# A nanobody against a salmonid CARD domain-containing protein

Target, a CARD domain-containing protein from Salmonidae: LPGCSRELTDFKKYKHFVDHHRTALIDRVSQVEPLLDRLLERGIIIQNAYSEVRANRTNQKKMRELFDGPLKACGPKGKDIFLDILMDLEPFLISDLKGE

Starting nanobody, numbered sequentially along its chain: QVQLQESGGGLVQAGGSLRLSCAASGITVSSYAAAWYRQTPGKQRERIAIITSSGKTYYVDSVKGRFTISRDDAKNTMYLQMNSLIPEDTAVYYCNLFDLYYVDGGDFWGRGTQVTVSS

Backbone model:
């Protein structure tokens, strides 16, 4: 039956930092508005995604929507830029998580 | 086989300068984030400077404005320029290459070089 295929059986051994720490980033990133501004500026998210994410009331909901939408759609290079921006805005948080 | 080799340490008087080098083989420095750590006897190793693969730099307050981390991709080498040295900078300095973007993409260390700052 079709269910025993091994489509994408080649799971990546390496997980991108932002994917690995999704929960901690959703819970702990505080500078969400500046993050969104820079993501728009760098072309990682488009204007309508920016507006939709900003419409959420809390940082946690904004971050969750960011992860479930535009970050899910961007490739590894987009996630690199996302992390670069986080390093600029929240280097202490990123340093703490990297030590884990 | 990946190897990192620090050089440029030594004895220097307070107020002086040193430039530490970390030459890499078996690995491309520009693909990784790089850091310098230092350790004094009886204390935990502390990260004092980071340079990302994109070239952004970060420093702890105690060295900010005095130390500069840099890298020369053509020589596959990273550097720590240490100016206005004070006795509290006395430590073994280690270079470190690590993958900022992927959780198990590598974490490589040099053997360390001693810096001693005399008053």
């Amino acid at each position: 039956l079709p269910g025993c295929s091994r489509e994408l059986t080649d799971f990546k051994k390496y997980k991108h930092f932002v994917d690995h720490h999704r929960t901690a980033l959703i819970d702990r990133v505080s500078q969400v508005e500046p993050l969104l501004d820079r993501l728009l500026e760098r072309g990682i998210i488009i204007q309508n995604a920016y507006s939709e994410v900003r419409a959420n009331r809390t940082n946690q909901k904004k971050m969750r929507e960011l992860f479930d939408g535009p970050l899910k759609a961007c490739g590894p290079k987009g996630k690199d830029i996302f992390l670069d921006i986080l390093m600029d805005l929240e280097p202490f948080l990123i340093s703490d998580l990297k030590g884990e | 086989q990946v190897q990192l080799q620090e050089s440029g340490g030594g004895l220097v008087q307070a107020g002086g300068s040193l430039r530490l080098s970390c030459a890499a083989s078996g690995i491309t420095v520009s693909s990784y984030a790089a850091a310098w750590y230092r350790q004094t006897p009886g204390k935990q190793r502390e990260r004092i400077a980071i340079i990302t693969s994109s070239g952004k730099t970060y420093y702890v307050d105690s060295v900010k404005g005095r130390f500069t981390i840099s890298r020369d991709d053509a020589k596959n080498t990273m550097y720590l320029q240490m100016n206005s040295l004070i006795p509290e900078d006395t430590a073994v300095y280690y270079c470190n290459l690590f993958d900022l973007y992927y959780v198990d993409g590598g974490d490589f260390w040099g053997r360390g070089t001693q810096v001693t700052v005399s008053s």

None of these binders has been made or assayed, so every structure and binding effect is a prediction.

## The CDR2 and CDR3 contacts

Q: What does Y58→F in the binder's CDR2 do?

A: Predicted binding stays about level. Tyrosine lies against target M87, D88 and P91 and hydrogen-bonds to D88. Phenylalanine keeps only M87 and P91, which suggests that the ring matters more than the hydroxyl. The starting nanobody remains the working design.

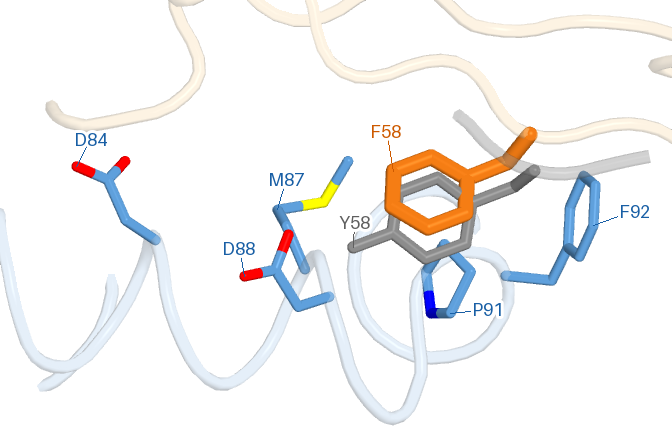
Y58→F near target M87, D88 and P91, with the old side chain gray, the new one orange and target residues blue. The close-ups each come from a single predicted structure, whose polar contacts are dashed; the discussion ignores those that don't recur across predictions.

Q: How does V103→D/D104→L in CDR3 fare?

A: It is expected to hurt, and is dropped. Binder V103 pairs its backbone with target K15 and rests against K15 and H20, while D104 only grazes target K13. The variant has no reliable placement. Putting a charge where valine packed may be the cost, but the two changes are not separated.

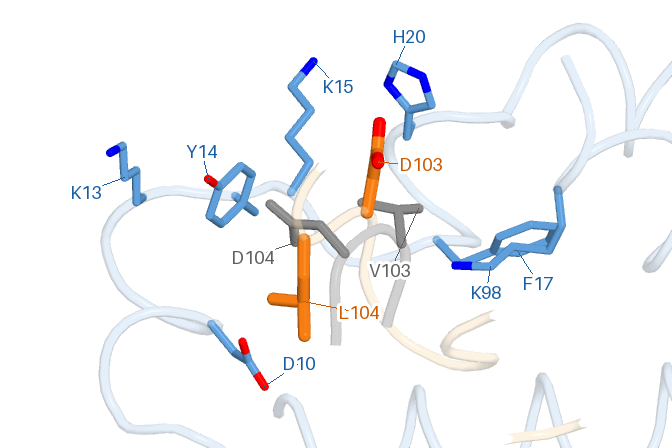
V103→D/D104→L near target K13, K15 and H20.

Q: What about Y58→F/F98→P, spanning both loops?

A: The pair is expected to hurt and is not kept. Binder F98 leans on target K98, and the variant's binding geometry is uncertain. Since Y58→F alone is neutral, suspicion falls on proline, which removes an aromatic ring and constrains the CDR3 backbone.

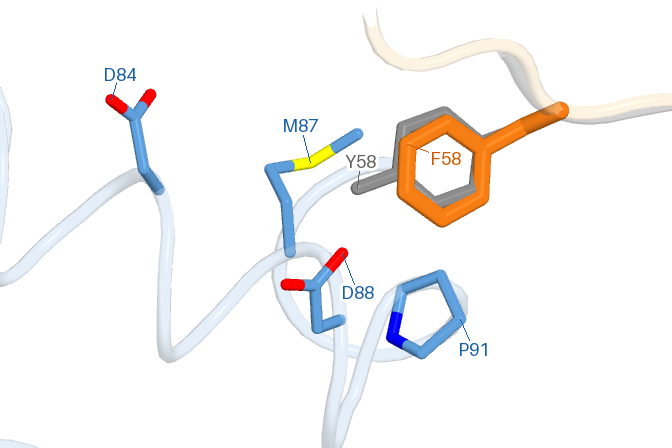
Y58→F near target M87, D88 and P91, with the variant laid onto the earlier pose.

Q: What follows from Y58→M?

A: Weaker binding is expected, so tyrosine stays. No dependable complex emerges. Methionine is hydrophobic but flexible, and may cover target M87 and P91 less well than a flat ring does.

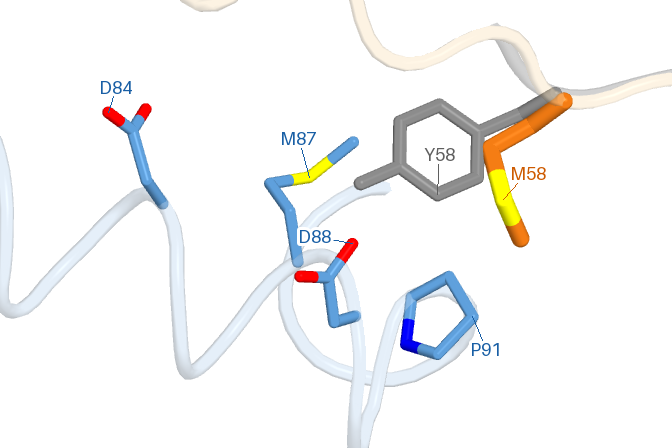
Y58→M near target M87, D88 and P91, with the variant overlaid on the earlier pose.

## The middle of CDR3

Q: How does the binder respond to Y101→W?

A: This change is expected to hurt and is discarded. Y101 pairs its backbone with target F17, sits against D80, L83 and D84, and hydrogen-bonds to D84. Tryptophan leaves the placement uncertain, perhaps because it is bulkier and lacks tyrosine's hydroxyl.

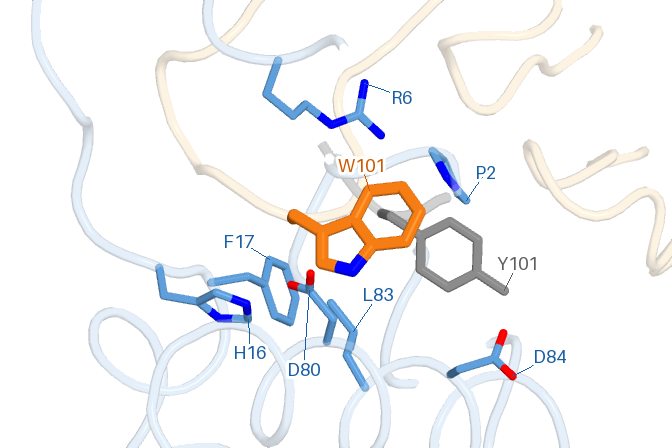
Y101→W among target F17, D80, L83 and D84.

Q: And D99→T/G105→P?

A: Together they are expected to hurt, so neither stays. Binder D99 makes a backbone hydrogen bond to target K98, and G105 has no lasting contact. Both replacements restrict the backbone and could distort the loop, but without a trustworthy model the cause remains open.

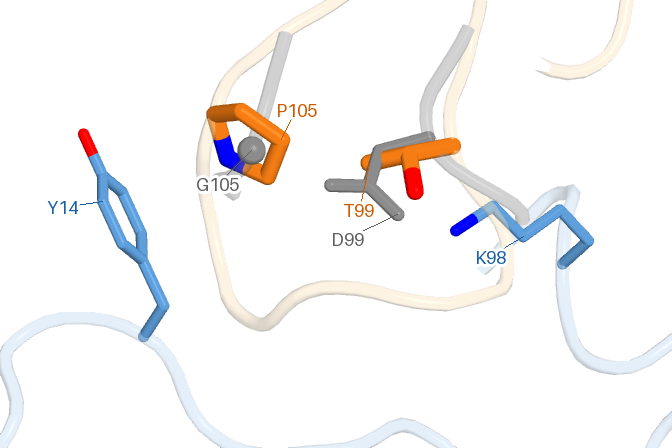
D99→T/G105→P near target Y14 and K98, with the variant laid onto the earlier pose.

Q: What does L100→Q/Y101→L do?

A: It is expected to weaken binding and is set aside. Binder L100 nestles against target L83 and M87, a greasy patch that should suit polar glutamine poorly. Leucine at 101 cannot make tyrosine's hydrogen bond to target D84. The variant cannot be placed reliably, and either change could be responsible.

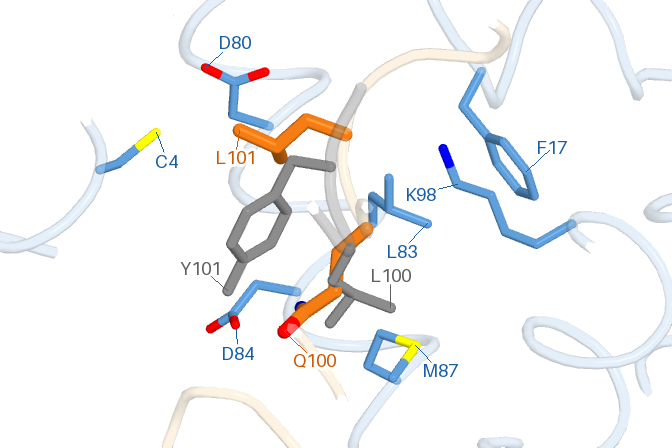
L100→Q/Y101→L near target F17, L83, D84 and M87.

## The margins of the interface

Q: What is the effect of K56→R in CDR2?

A: Little difference is expected, and lysine stays. Both side chains form a salt bridge with target D88. Arginine also lies against that residue and the binder shifts, with no evident benefit.

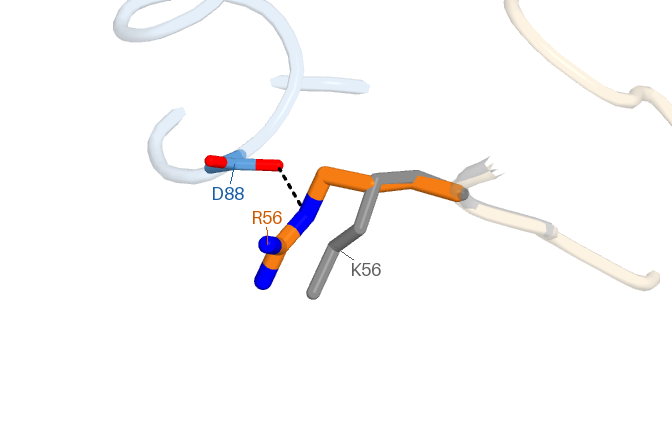
K56→R beside target D88, with the old binder laid onto the new pose.

Q: How does T57→I/D107→N, in CDR2 and CDR3, compare?

A: It is expected neither to help nor to hurt, and is not adopted. Neither binder position holds a steady contact with the target, before or after.

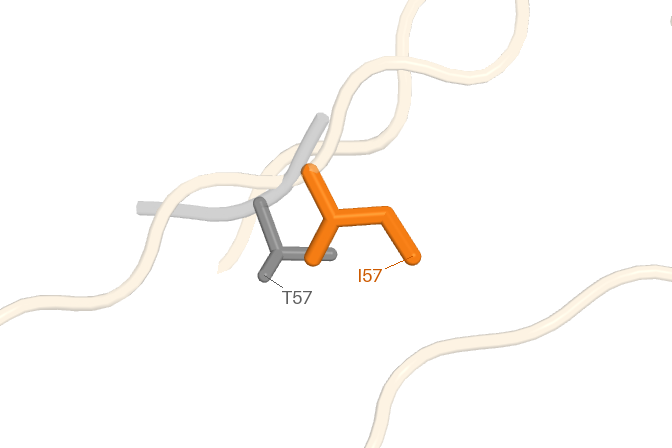
T57→I, with no target residue near enough to draw.

Q: What happens with F98→D?

A: Aspartate is expected to hurt, so phenylalanine remains. A negative charge might seem a good partner for target K98, yet no convincing complex results. The ring's packing against that lysine is probably worth more.

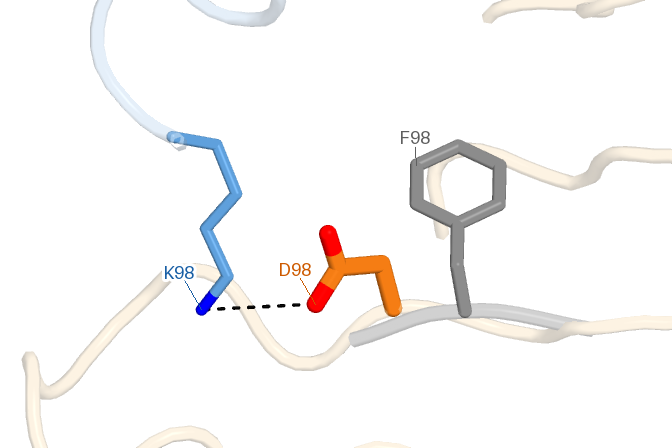
F98→D beside target K98.

Q: What about D107→N by itself?

A: It is expected to help and enters the working design. Neither side chain touches the target consistently here, so contacts do not explain the gain. Shedding a negative charge may act indirectly, and T57→I may have masked that benefit earlier.

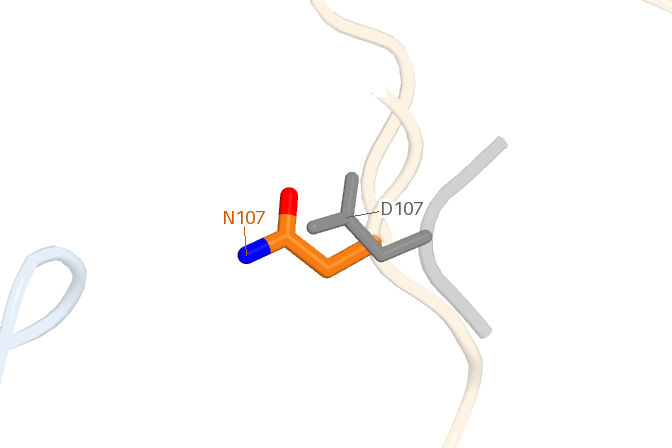
D107→N, with no target residue within drawing range.

## The aromatic and aliphatic contacts

Q: How does Y58→N/V103→I fare against the working design?

A: It is expected to hurt and is dropped. Binder Y58 currently contacts target M87 and D88, while V103 pairs with the K15 backbone and touches H20. The variant's position is uncertain. Losing the ring at 58 would fit the methionine result, though the larger isoleucine may also contribute.

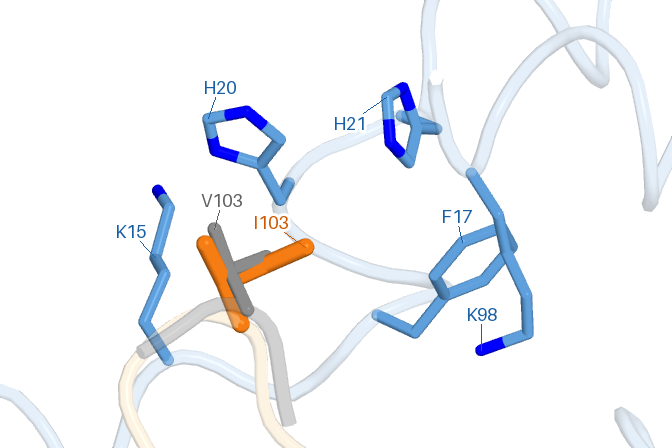
V103→I near target K15, F17 and H20.

Q: What does Y102→L/V103→Y in CDR3 do?

A: The pair is expected to hurt badly and is discarded. Binder Y102 spreads over target Y14, K15 and H16, and its backbone hydrogen-bonds to K98. No reliable complex is found for the variant. Moving the ring along by one position may both uncover that surface and crowd target H20.

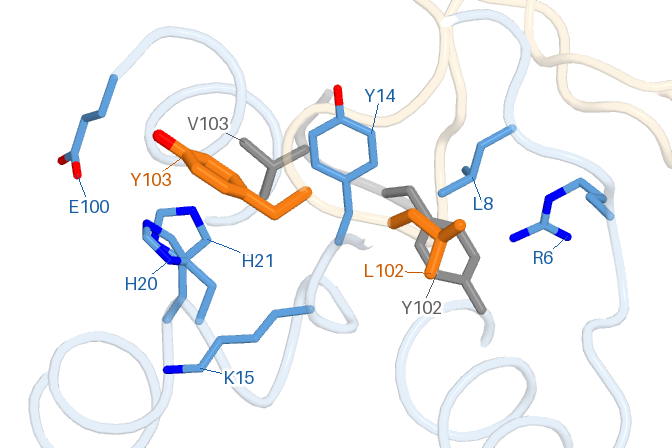
Y102→L/V103→Y near target Y14, K15 and H20.

Q: What comes of Y58→F/L100→I?

A: It is expected to help greatly, and both changes join the working design. Binder I100 keeps target L83 and M87 and also reaches I94. F58 gives up M87 and the hydrogen bond to D88, but lies against D88, P91 and F92.

Elsewhere, binder I50 gains contact with target P91 and F92, and binder R47 hydrogen-bonds to the F92 backbone. Broader hydrophobic packing plausibly outweighs two losses: binder K56's salt bridge to target D88 and binder Y102's contact with target K15. Y58→F was neutral in the starting design, but L100→I is never tried alone, so the credit belongs to the pair.

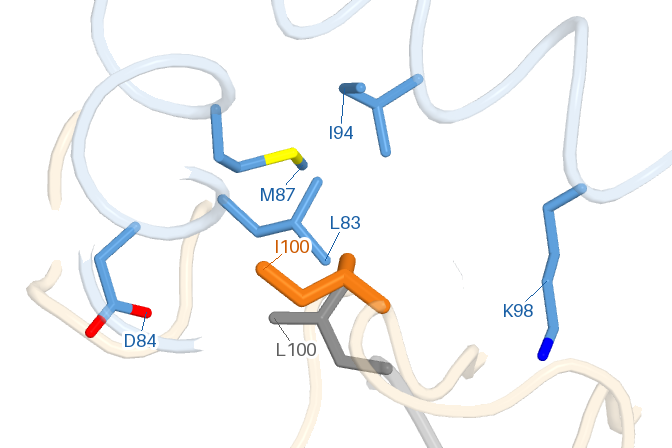
L100→I among target L83, M87 and I94.

## Around target M87 and D88

Q: How does T52→R/F98→S, in CDR2 and CDR3, turn out?

A: A large loss in binding is expected, and neither change stays. Binder T52 touches target M87. Arginine keeps that contact, adds D84 and forms a salt bridge with D88. Serine, however, loses F98's contacts with target M87, S95 and K98.

The binder shifts, gaining hydrogen bonds to target D84 and K98 and restoring K56's salt bridge, while its R47 lets go of target F92 and S95. The new polar contacts apparently cannot repay those losses.

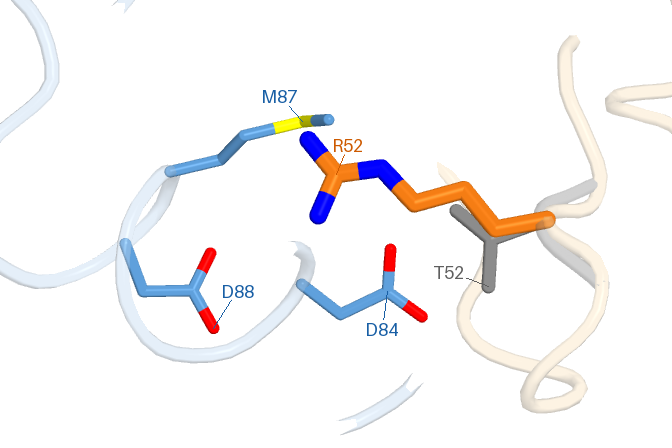
T52→R near target D84, M87 and D88, with the old binder overlaid on the new pose.

Q: What does K56→A do?

A: Predicted binding hardly moves, and lysine is retained. Binder K56 now rests on target D88 and hydrogen-bonds to its backbone, but also sits near the like charge of target R38. Alanine only brushes D88, so lost attraction and relieved repulsion may cancel.

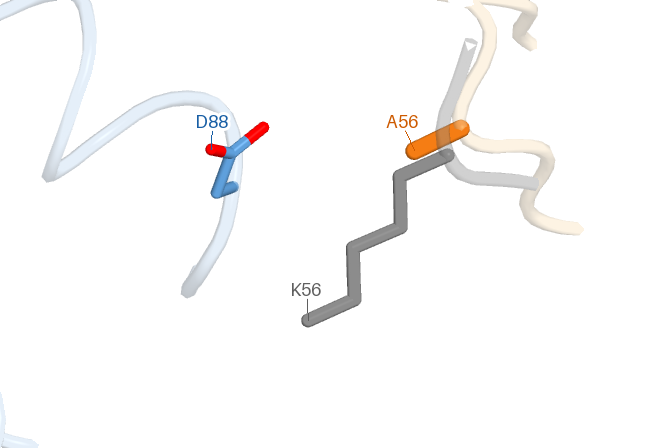
K56→A beside target D88.

Q: What about T52→S/T57→P in CDR2?

A: The pair is expected to help and is carried forward. Serine only skims target M87, which threonine packed against, and binder F98 also loses M87. Position 57 has no steady contact either way. The contacts do not account for the gain, though proline might stiffen CDR2 in a useful shape.

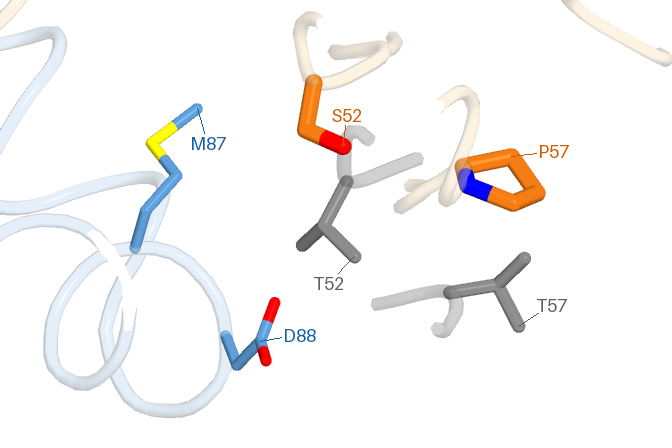
T52→S/T57→P near target M87 and D88.

## The whole interface

The best design overall carries T52→S/T57→P/Y58→F/L100→I/D107→N. It has a confidently modelled interface and is expected to bind far better than the start.

Final nanobody: QVQLQESGGGLVQAGGSLRLSCAASGITVSSYAAAWYRQTPGKQRERIAIISSSGKPFYVDSVKGRFTISRDDAKNTMYLQMNSLIPEDTAVYYCNLFDIYYVDGGNFWGRGTQVTVSS

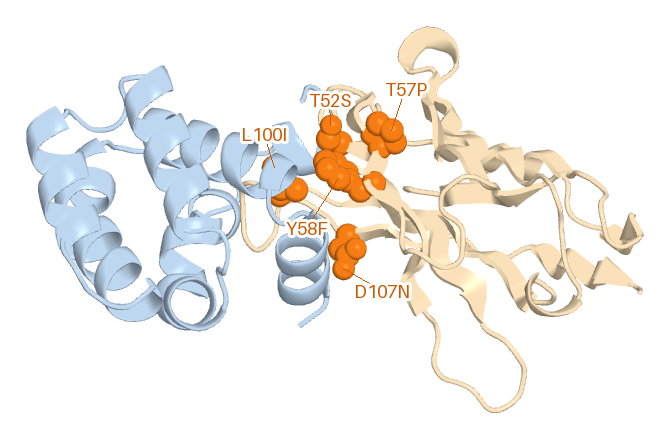
The final complex, with the target pale blue, the binder pale orange and side chains that differ from the start as orange spheres.

The predictions favor a binder whose CDR3 carries much of the interface. They prefer a branched hydrophobic residue at 100, with isoleucine meeting target L83, M87 and I94. Tyrosine at 101 suits target D80, L83 and D84, tyrosine at 102 covers Y14 and H16, and a compact valine at 103 fits beside H20. The backbones of 101 and 103 pair with target F17 and K15. Target K98 draws several backbone hydrogen bonds, plus packing from binder F98 and, in the final model, the neutral N107.

On the neighboring helical surface, the models favor an aromatic ring at binder 58 and the hydrophobic I50 and V60 around target P91 and F92. Binder Y37 and R47 hydrogen-bond to target S95, and R47 forms a salt bridge with D96. Position 56 is tolerant, and serine at 52 with proline at 57 is favored as a pair.

The predictions argue against removing the rings at 58 or 98, replacing Y101 or Y102, adding charge or bulk at 103, or placing proline in CDR3, although several of these were tried only alongside other changes. They give no reason to trade hydrophobic packing for extra salt bridges to target D88.